How can a small protein grip a surface that mixes an exposed strand edge, greasy side chains and charged groups? Each calls for different chemistry, and a 73-residue minibinder meets all of them on a bacterial ethanolamine utilization protein. The structures and binding outcomes described here come from computer prediction rather than measurement.

Target: MSKKPQLYKFKDIENRLHTLEPGKSYIKPFVTSKVSNTMCGGLNFLNKVSVPWDLTCDEIIYCMEGTFRLTCDGESYICNPGDVLYIPKDNHIAYECDEKCVIFYAAYPHDWKQKAGITFVPGIDPEDMPQ

Starting binder: GTLHRAYLTDRDGRILPKNREPGYEPPVFNADDYDDPDELQSAIAVEAQRMRAEHLAEAGDDDVKVVVFITHQ

Backbone model:
């Protein structure tokens, strides 16, 4: 069965911005490995936060609401609604917002979670790990 | 459901001493609080980067990783 278009309505999740606590970043991933074997994409809601990130994929973002700032190598890239920012892979960046903002993101390749340096260990209590 | 708890490790996967001390309270993610596994994993990734950044700022050490233990409630 061939894959079909999938529609994600902002109205279904816009309340997340209103309830997001200061200091938090919330990612709603729409296009994941369940949907695409090449790319990923979704929305990111930020409230008074700076989220450091080791970017391992090429990313394009679009500022939907508020003012978004990206920092990289001591430089700031300010995005207001309507602005688009391309971020090449292999950069140490920070996703920042002084108030609240919403950005759309799309990235290639989709495997950023596997490359984020996180190991998942099912079925083992942390206290049982060898020193 | 499952609980996900995040710990910093050295590059060899050993949990850092400060995260093994009595009274250490790891960030905890209850899978039941998320609409789907991708939202859970994204929330964990954001916290993992915050944990690493905080450690770098406090200890000057950027050679740490994150391990997430998954257990049933």
């Amino acid at each position: 069965m061939s894959k079909k278009p999938q529609l994600y309505k902002f109205k279904d999740i816009e309340n997340r911005l209103h309830t997001l606590e200061p200091g938090k970043s919330y990612i709603k991933p729409f296009v994941t490995s369940k949907v695409s074997n090449t790319m990923c994409g979704g929305l990111n809601f930020l409230n008074k936060v700076s989220v450091p990130w080791d970017l391992t994929c090429d990313e394009i973002i679009y500022c939907m609401e508020g003012t978004f700032r990206l920092t990289c190598d001591g430089e700031s890239y300010i995005c207001n609604p309507g602005d688009v920012l391309y971020i090449p892979k292999d950069n140490h960046i920070a996703y920042e917002c002084d108030e609240k903002c919403v950005i759309f993101y799309a990235a290639y390749p989709h495997d950023w979670k596997q490359k984020a340096g996180i190991t998942f260990v099912p079925g083992i209590d942390p206290e049982d790990m060898p020193q | 459901g499952t609980l996900h708890r995040a710990y910093l490790t050295d590059r060899d996967g050993r949990i850092l001493p400060k995260n093994r001390e009595p009274g250490y309270e790891p960030p905890v993610f209850n899978a039941d609080d998320y609409d789907d596994p991708d939202e859970l994993q994204s929330a964990i990734a954001v916290e993992a980067q915050r944990m690493r950044a905080e450690h770098l700022a406090e200890a000057g050490d950027d050679d740490v990783k994150v391990v997430v233990f998954i257990t049933h409630q």

The binder lays its first helix across target I27, W53 and W112, and pairs its third strand with the target backbone between G117 and G123. Each design mutates the parent sequence, meaning the best binder so far.

## Design 1

What does V66→N do to the third strand?

Result: It is predicted to destabilize the complex. Valine touches target I118 and makes backbone hydrogen bonds to G117 and T119, while asparagine merely rests against G117. A polar residue less suited to strands probably frays the pairing.

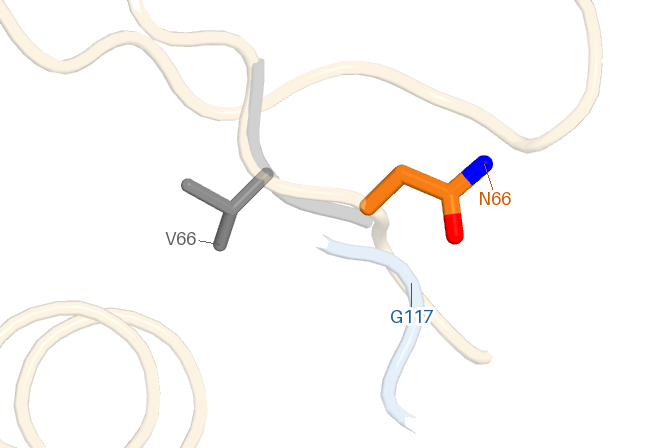
V66→N near target G117, with the old binder overlaid on the new pose, the old side chain gray, the new orange and the target blue. Each close-up shows one of several predicted models, with close polar atoms joined by dashes; the text follows the consensus of the predictions, so the two can differ.

## Design 2

How does the helix take Q41→W/Q49→H?

Result: The design scores above the parent sequence and replaces it. Tryptophan keeps glutamine's contact with target K113 and adds W112 and F120. Histidine extends from target W53 to P52 and D54, hydrogen-bonding to the D54 backbone. Both rings plausibly cover more surface, though their effects are not separated here.

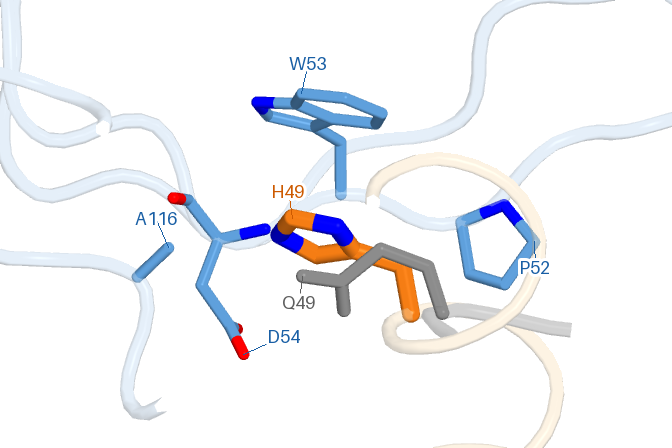
Q49→H beside target P52, W53 and D54.

## Design 3

What follows from E39→W/R50→P in the same helix?

Result: The binder is predicted to bind far more weakly. Tryptophan touches target Y26 and P29 but lacks glutamate's hydrogen bond to Y26 and salt bridge to K28. Proline loses arginine's hydrogen bond to the target G23 backbone and may distort the helix.

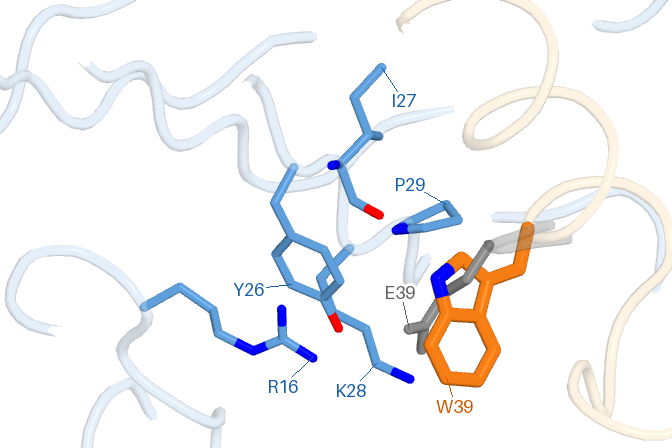
E39→W beside target Y26, K28 and P29.

## Design 4

How does R20→L/I70→R, in a loop and the third strand, compare?

Result: It scores far below the parent sequence. Leucine gives up arginine's hydrogen bond to the target M129 backbone. Binder R70 preserves the strand pairing but loses isoleucine's nonpolar contact with target F120. Either loss could matter.

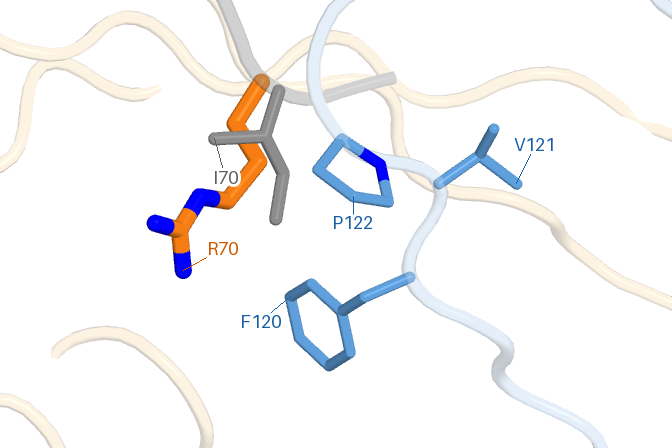
I70→R beside target F120, V121 and P122.

## Design 5

What happens when D38→N removes a charge from the helix?

Result: The design is far inferior by the score. Aspartate forms salt bridges with target K34 and K113 and a hydrogen bond with T32. Asparagine sits instead by target Y26 and P29, and binder A45 and V46 lose tryptophan contacts. The charge probably helps position the whole helix.

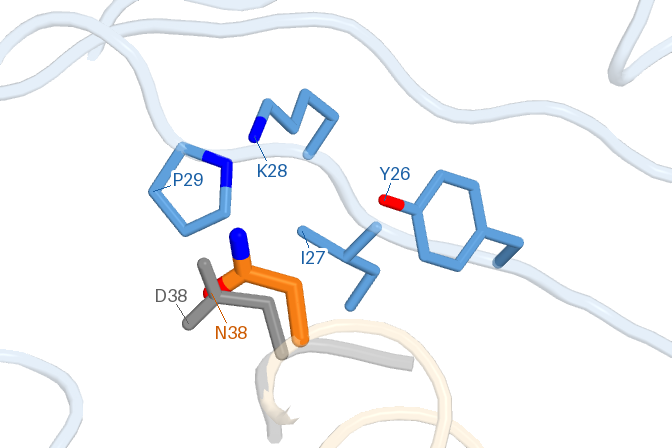
D38→N near target Y26 and P29, with the old binder overlaid on the new pose.

## Design 6

What comes of replacing two arginines through R20→H/R50→M?

Result: This binder is predicted to bind more tightly and becomes the parent sequence. Histidine hydrogen-bonds to target Q131 in place of the M129 backbone. Methionine trades a hydrogen bond to target G23 for nonpolar contact with V51. Together these exchanges apparently outweigh binder H49 parting from target D54.

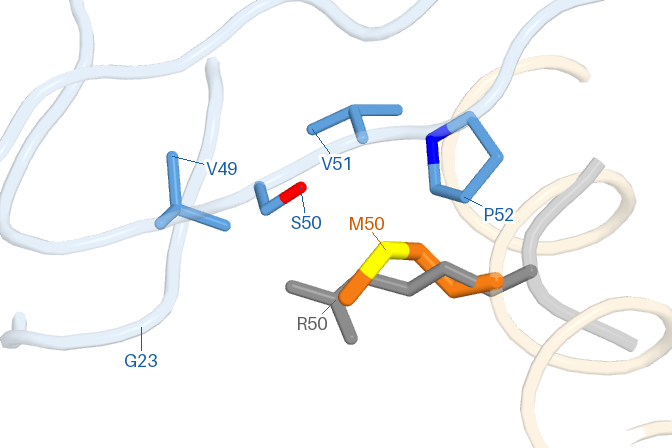
R50→M near target G23, V51 and P52.

## Design 7

How do the strands respond to R5→K/I70→Y?

Result: The pair scores below the parent sequence. Lysine swaps arginine's contact with target P126 for a salt bridge to D125. Tyrosine keeps the strand pairing and reaches beyond target F120 to V121 and P122. These contacts do not readily explain the decline.

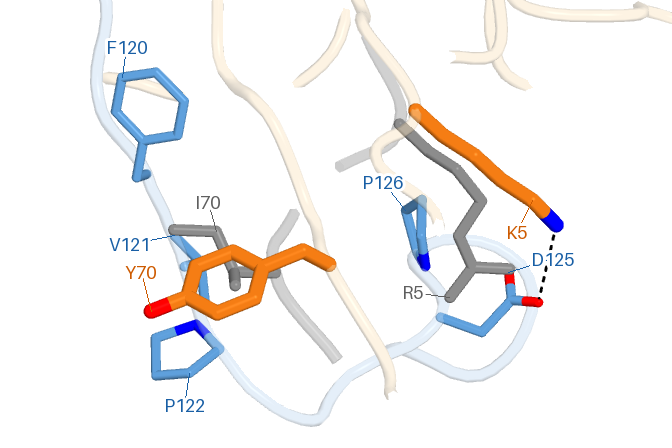
I70→Y and R5→K with target F120, P122, D125 and P126.

## Design 8

What is the effect of F69→M in the third strand?

Result: The mutant is predicted to bind more weakly. Phenylalanine lies against target V121, I124, P126 and M129, and methionine reaches all but V121. A broad, rigid ring seems to fill this hydrophobic patch better than a flexible chain.

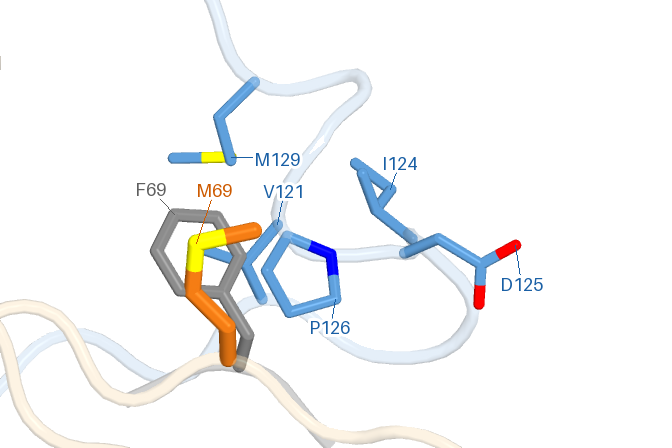
F69→M among target V121, I124, P126 and M129.

## Design 9

Where does S42→A/V46→I leave the helix?

Result: The design scores about level with the parent sequence, which stays. Alanine touches target I27 as serine does, suggesting the hydroxyl is dispensable. Isoleucine keeps valine's contacts with target I27 and W53 and adds S25.

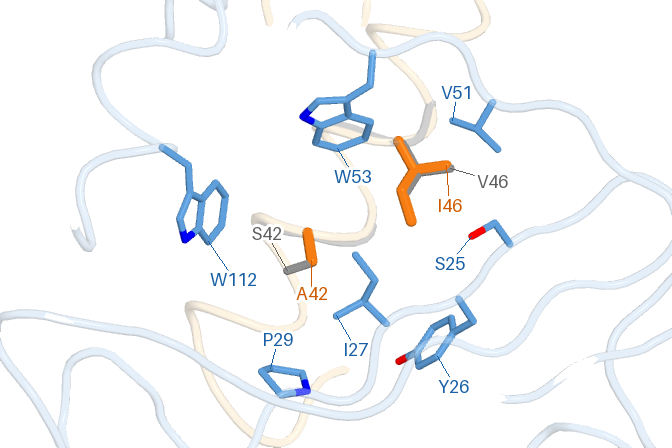
V46→I and S42→A near target S25, I27 and W53.

## Design 10

What about the larger side chains of S42→K/V68→F?

Result: They are predicted to destabilize the complex. Lysine stays on target I27 and adds a salt bridge to D111, while phenylalanine retains valine's contacts with target I118 and F120. Binder E39 loses packing against target Y26. Crowding is possible, but the cause is unclear.

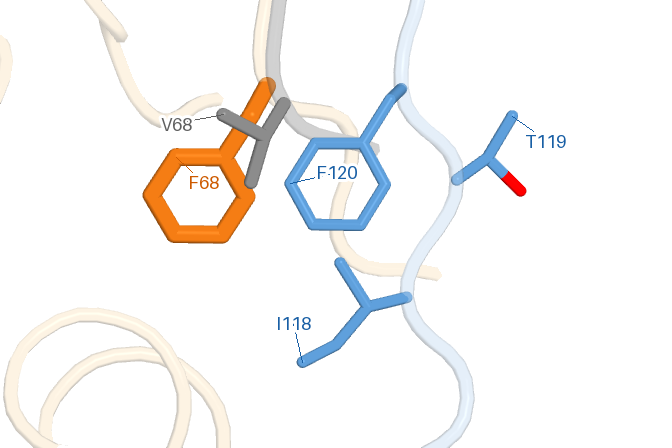
V68→F beside target I118, T119 and F120.

## Design 11

How does the helix fare with D38→T/S42→V?

Result: This design is inferior by the score. Valine adds target P29 and W112 to serine's contact with I27. Threonine still touches target T32 but lacks aspartate's salt bridge to K113 and hydrogen bonds to S33. The missing charge is a likely cause, as in design 5.

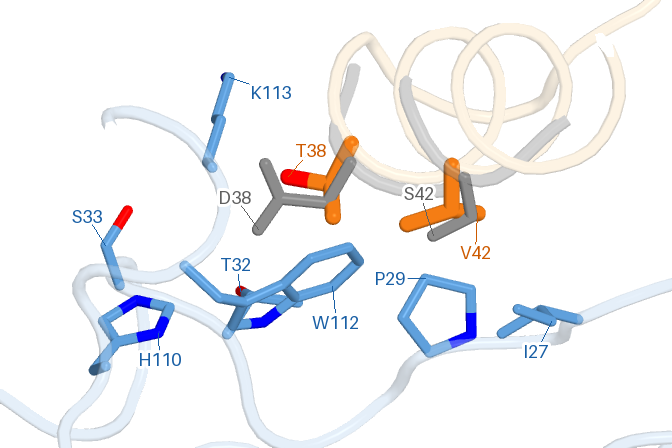
D38→T and S42→V near target I27, P29, T32 and K113.

## Design 12

What does V46→S/F69→D do across helix and strand?

Result: It scores far below the parent sequence. The binder cannot be placed reliably, so its new contacts are unknown. The original residues cover hydrophobic groups including target I27, W53, V121 and M129, where polar replacements would presumably shed water with little compensation.

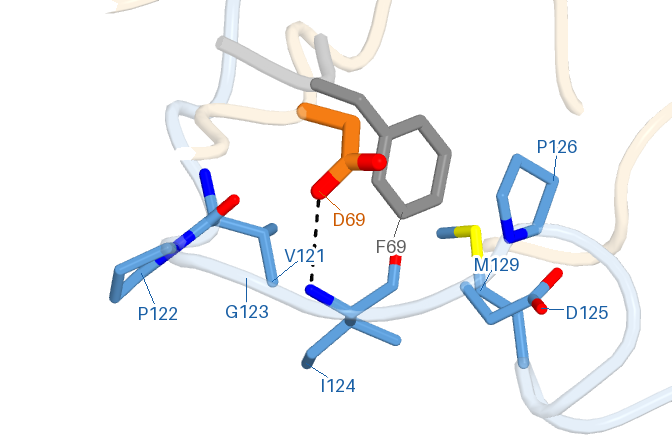
F69→D with target V121, I124, P126 and M129.

## Design 13

How does R5→P affect the first strand?

Result: The design is predicted to bind much more weakly. Arginine rests against target P126, which proline only grazes. That change seems too small to explain the drop, so proline, lacking a backbone NH, may be disrupting the binder's own sheet.

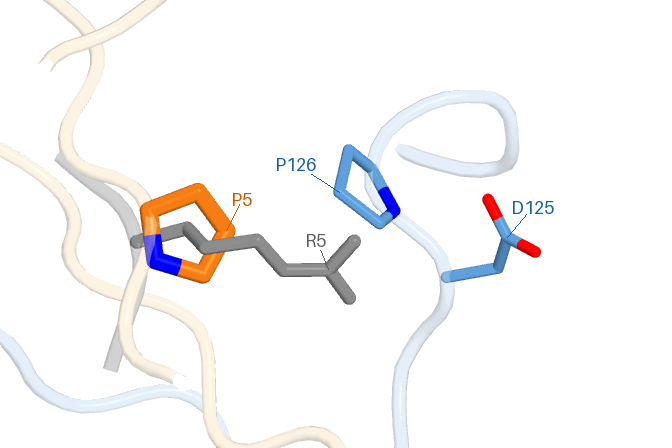
R5→P near target D125 and P126.

## Design 14

What happens with K18→R/H49→Q?

Result: The score is essentially unchanged, and the parent sequence is kept. Neither residue at binder position 18 holds steadily to the target. Glutamine retains target W53 but loses histidine's contact with P52. This tolerance hints that binder W41 drove the gain in design 2, although the background has since changed.

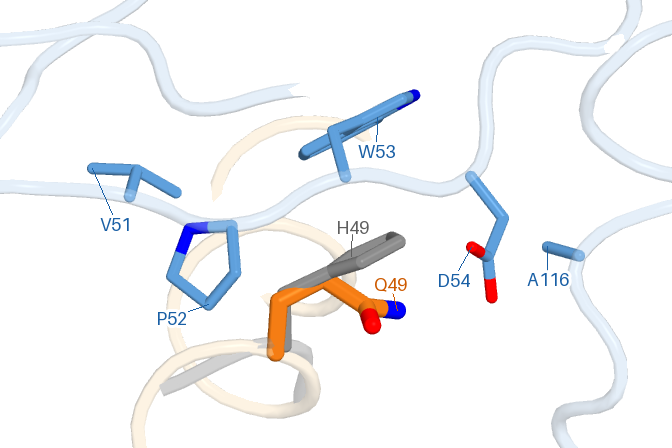
H49→Q beside target P52 and W53.

## Design 15

How does E39→D/V68→Y compare?

Result: It is predicted to destabilize the complex greatly. The shorter acid keeps the salt bridge to target K28 but loses Y26 and P29. Tyrosine, like valine, touches target I118 and F120, yet binder F69 loses target I124. Reduced reach, added bulk or both may be responsible.

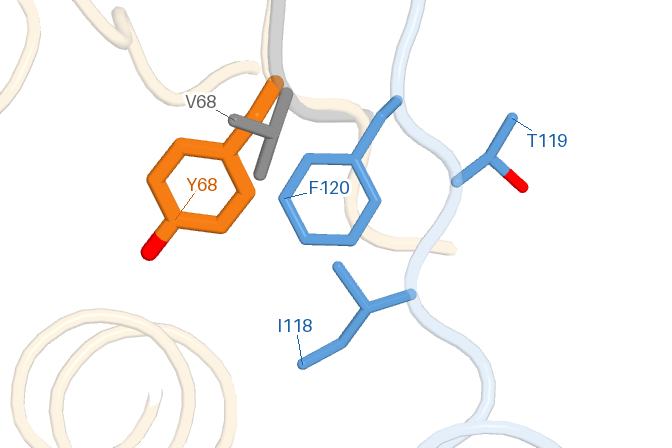
V68→Y beside target I118, T119 and F120.

## Design 16

What follows from R5→Y/F69→G in the strands?

Result: The binder is predicted to bind more weakly. Tyrosine preserves arginine's contact with target P126, but glycine only brushes V121 and I124. Uncovering the patch that phenylalanine fills probably contributes, consistent with design 8.

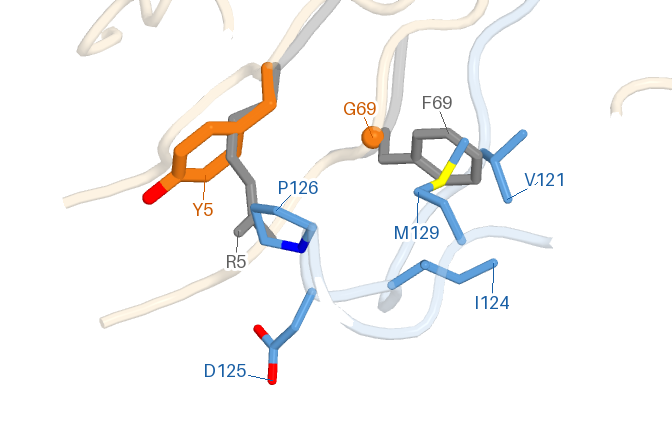
F69→G and R5→Y near target V121, I124 and P126.

## Design 17

What does A45→V do in the middle of the helix?

Result: It is superior by the score and is carried forward. Alanine touches target W53 and W112, and valine also reaches K113, A116 and I118. Its extra methyl groups appear to fill spare room in a largely nonpolar pocket.

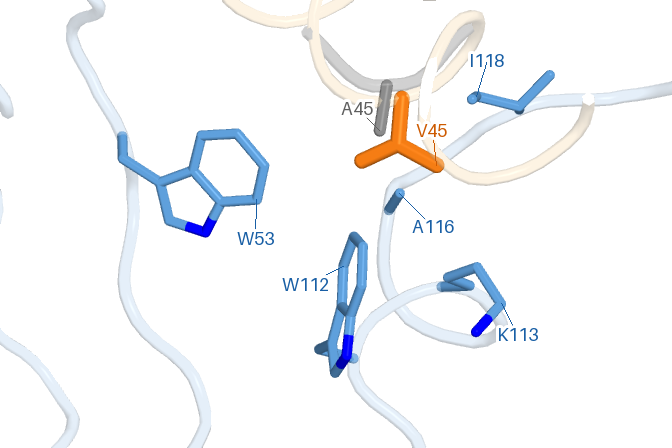
A45→V among target W53, W112, K113, A116 and I118.

## What the target asks for

The best design overall is design 17, carrying R20→H/Q41→W/A45→V/Q49→H/R50→M. It scores far above the starting binder, and its interface is predicted with confidence.

Final binder: GTLHRAYLTDRDGRILPKNHEPGYEPPVFNADDYDDPDELWSAIVVEAHMMRAEHLAEAGDDDVKVVVFITHQ

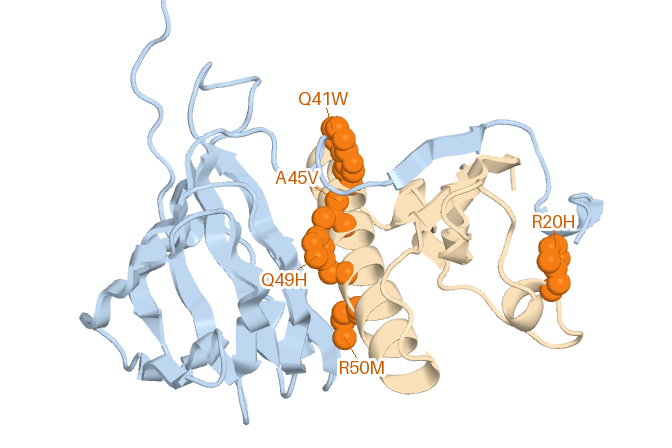
The final complex, with the target pale blue, the binder pale orange and side chains that differ from the start as orange spheres.

Along the binder's helix, the predictions favor acidic anchors followed by nonpolar packing. D38 faces target K34 and K113, and E39 reaches target Y26 and K28. Valine suits binder position 45, and valine or isoleucine suits 46. Binder W41, M50 and the loop residue H20 belong to favored pairs of mutations, so their individual value is less certain.

Along the binder's third strand, the predictions favor intact backbone pairing with hydrophobic side chains: valine at 66, phenylalanine at 69 and, on evidence from paired mutations only, compact branched residues at 68 and 70.

They disfavor neutralizing binder D38, putting proline in the first strand or probably the helix, and replacing the hydrophobic anchors with smaller or polar residues. An added salt bridge or a wider contact does not by itself ensure tighter predicted binding.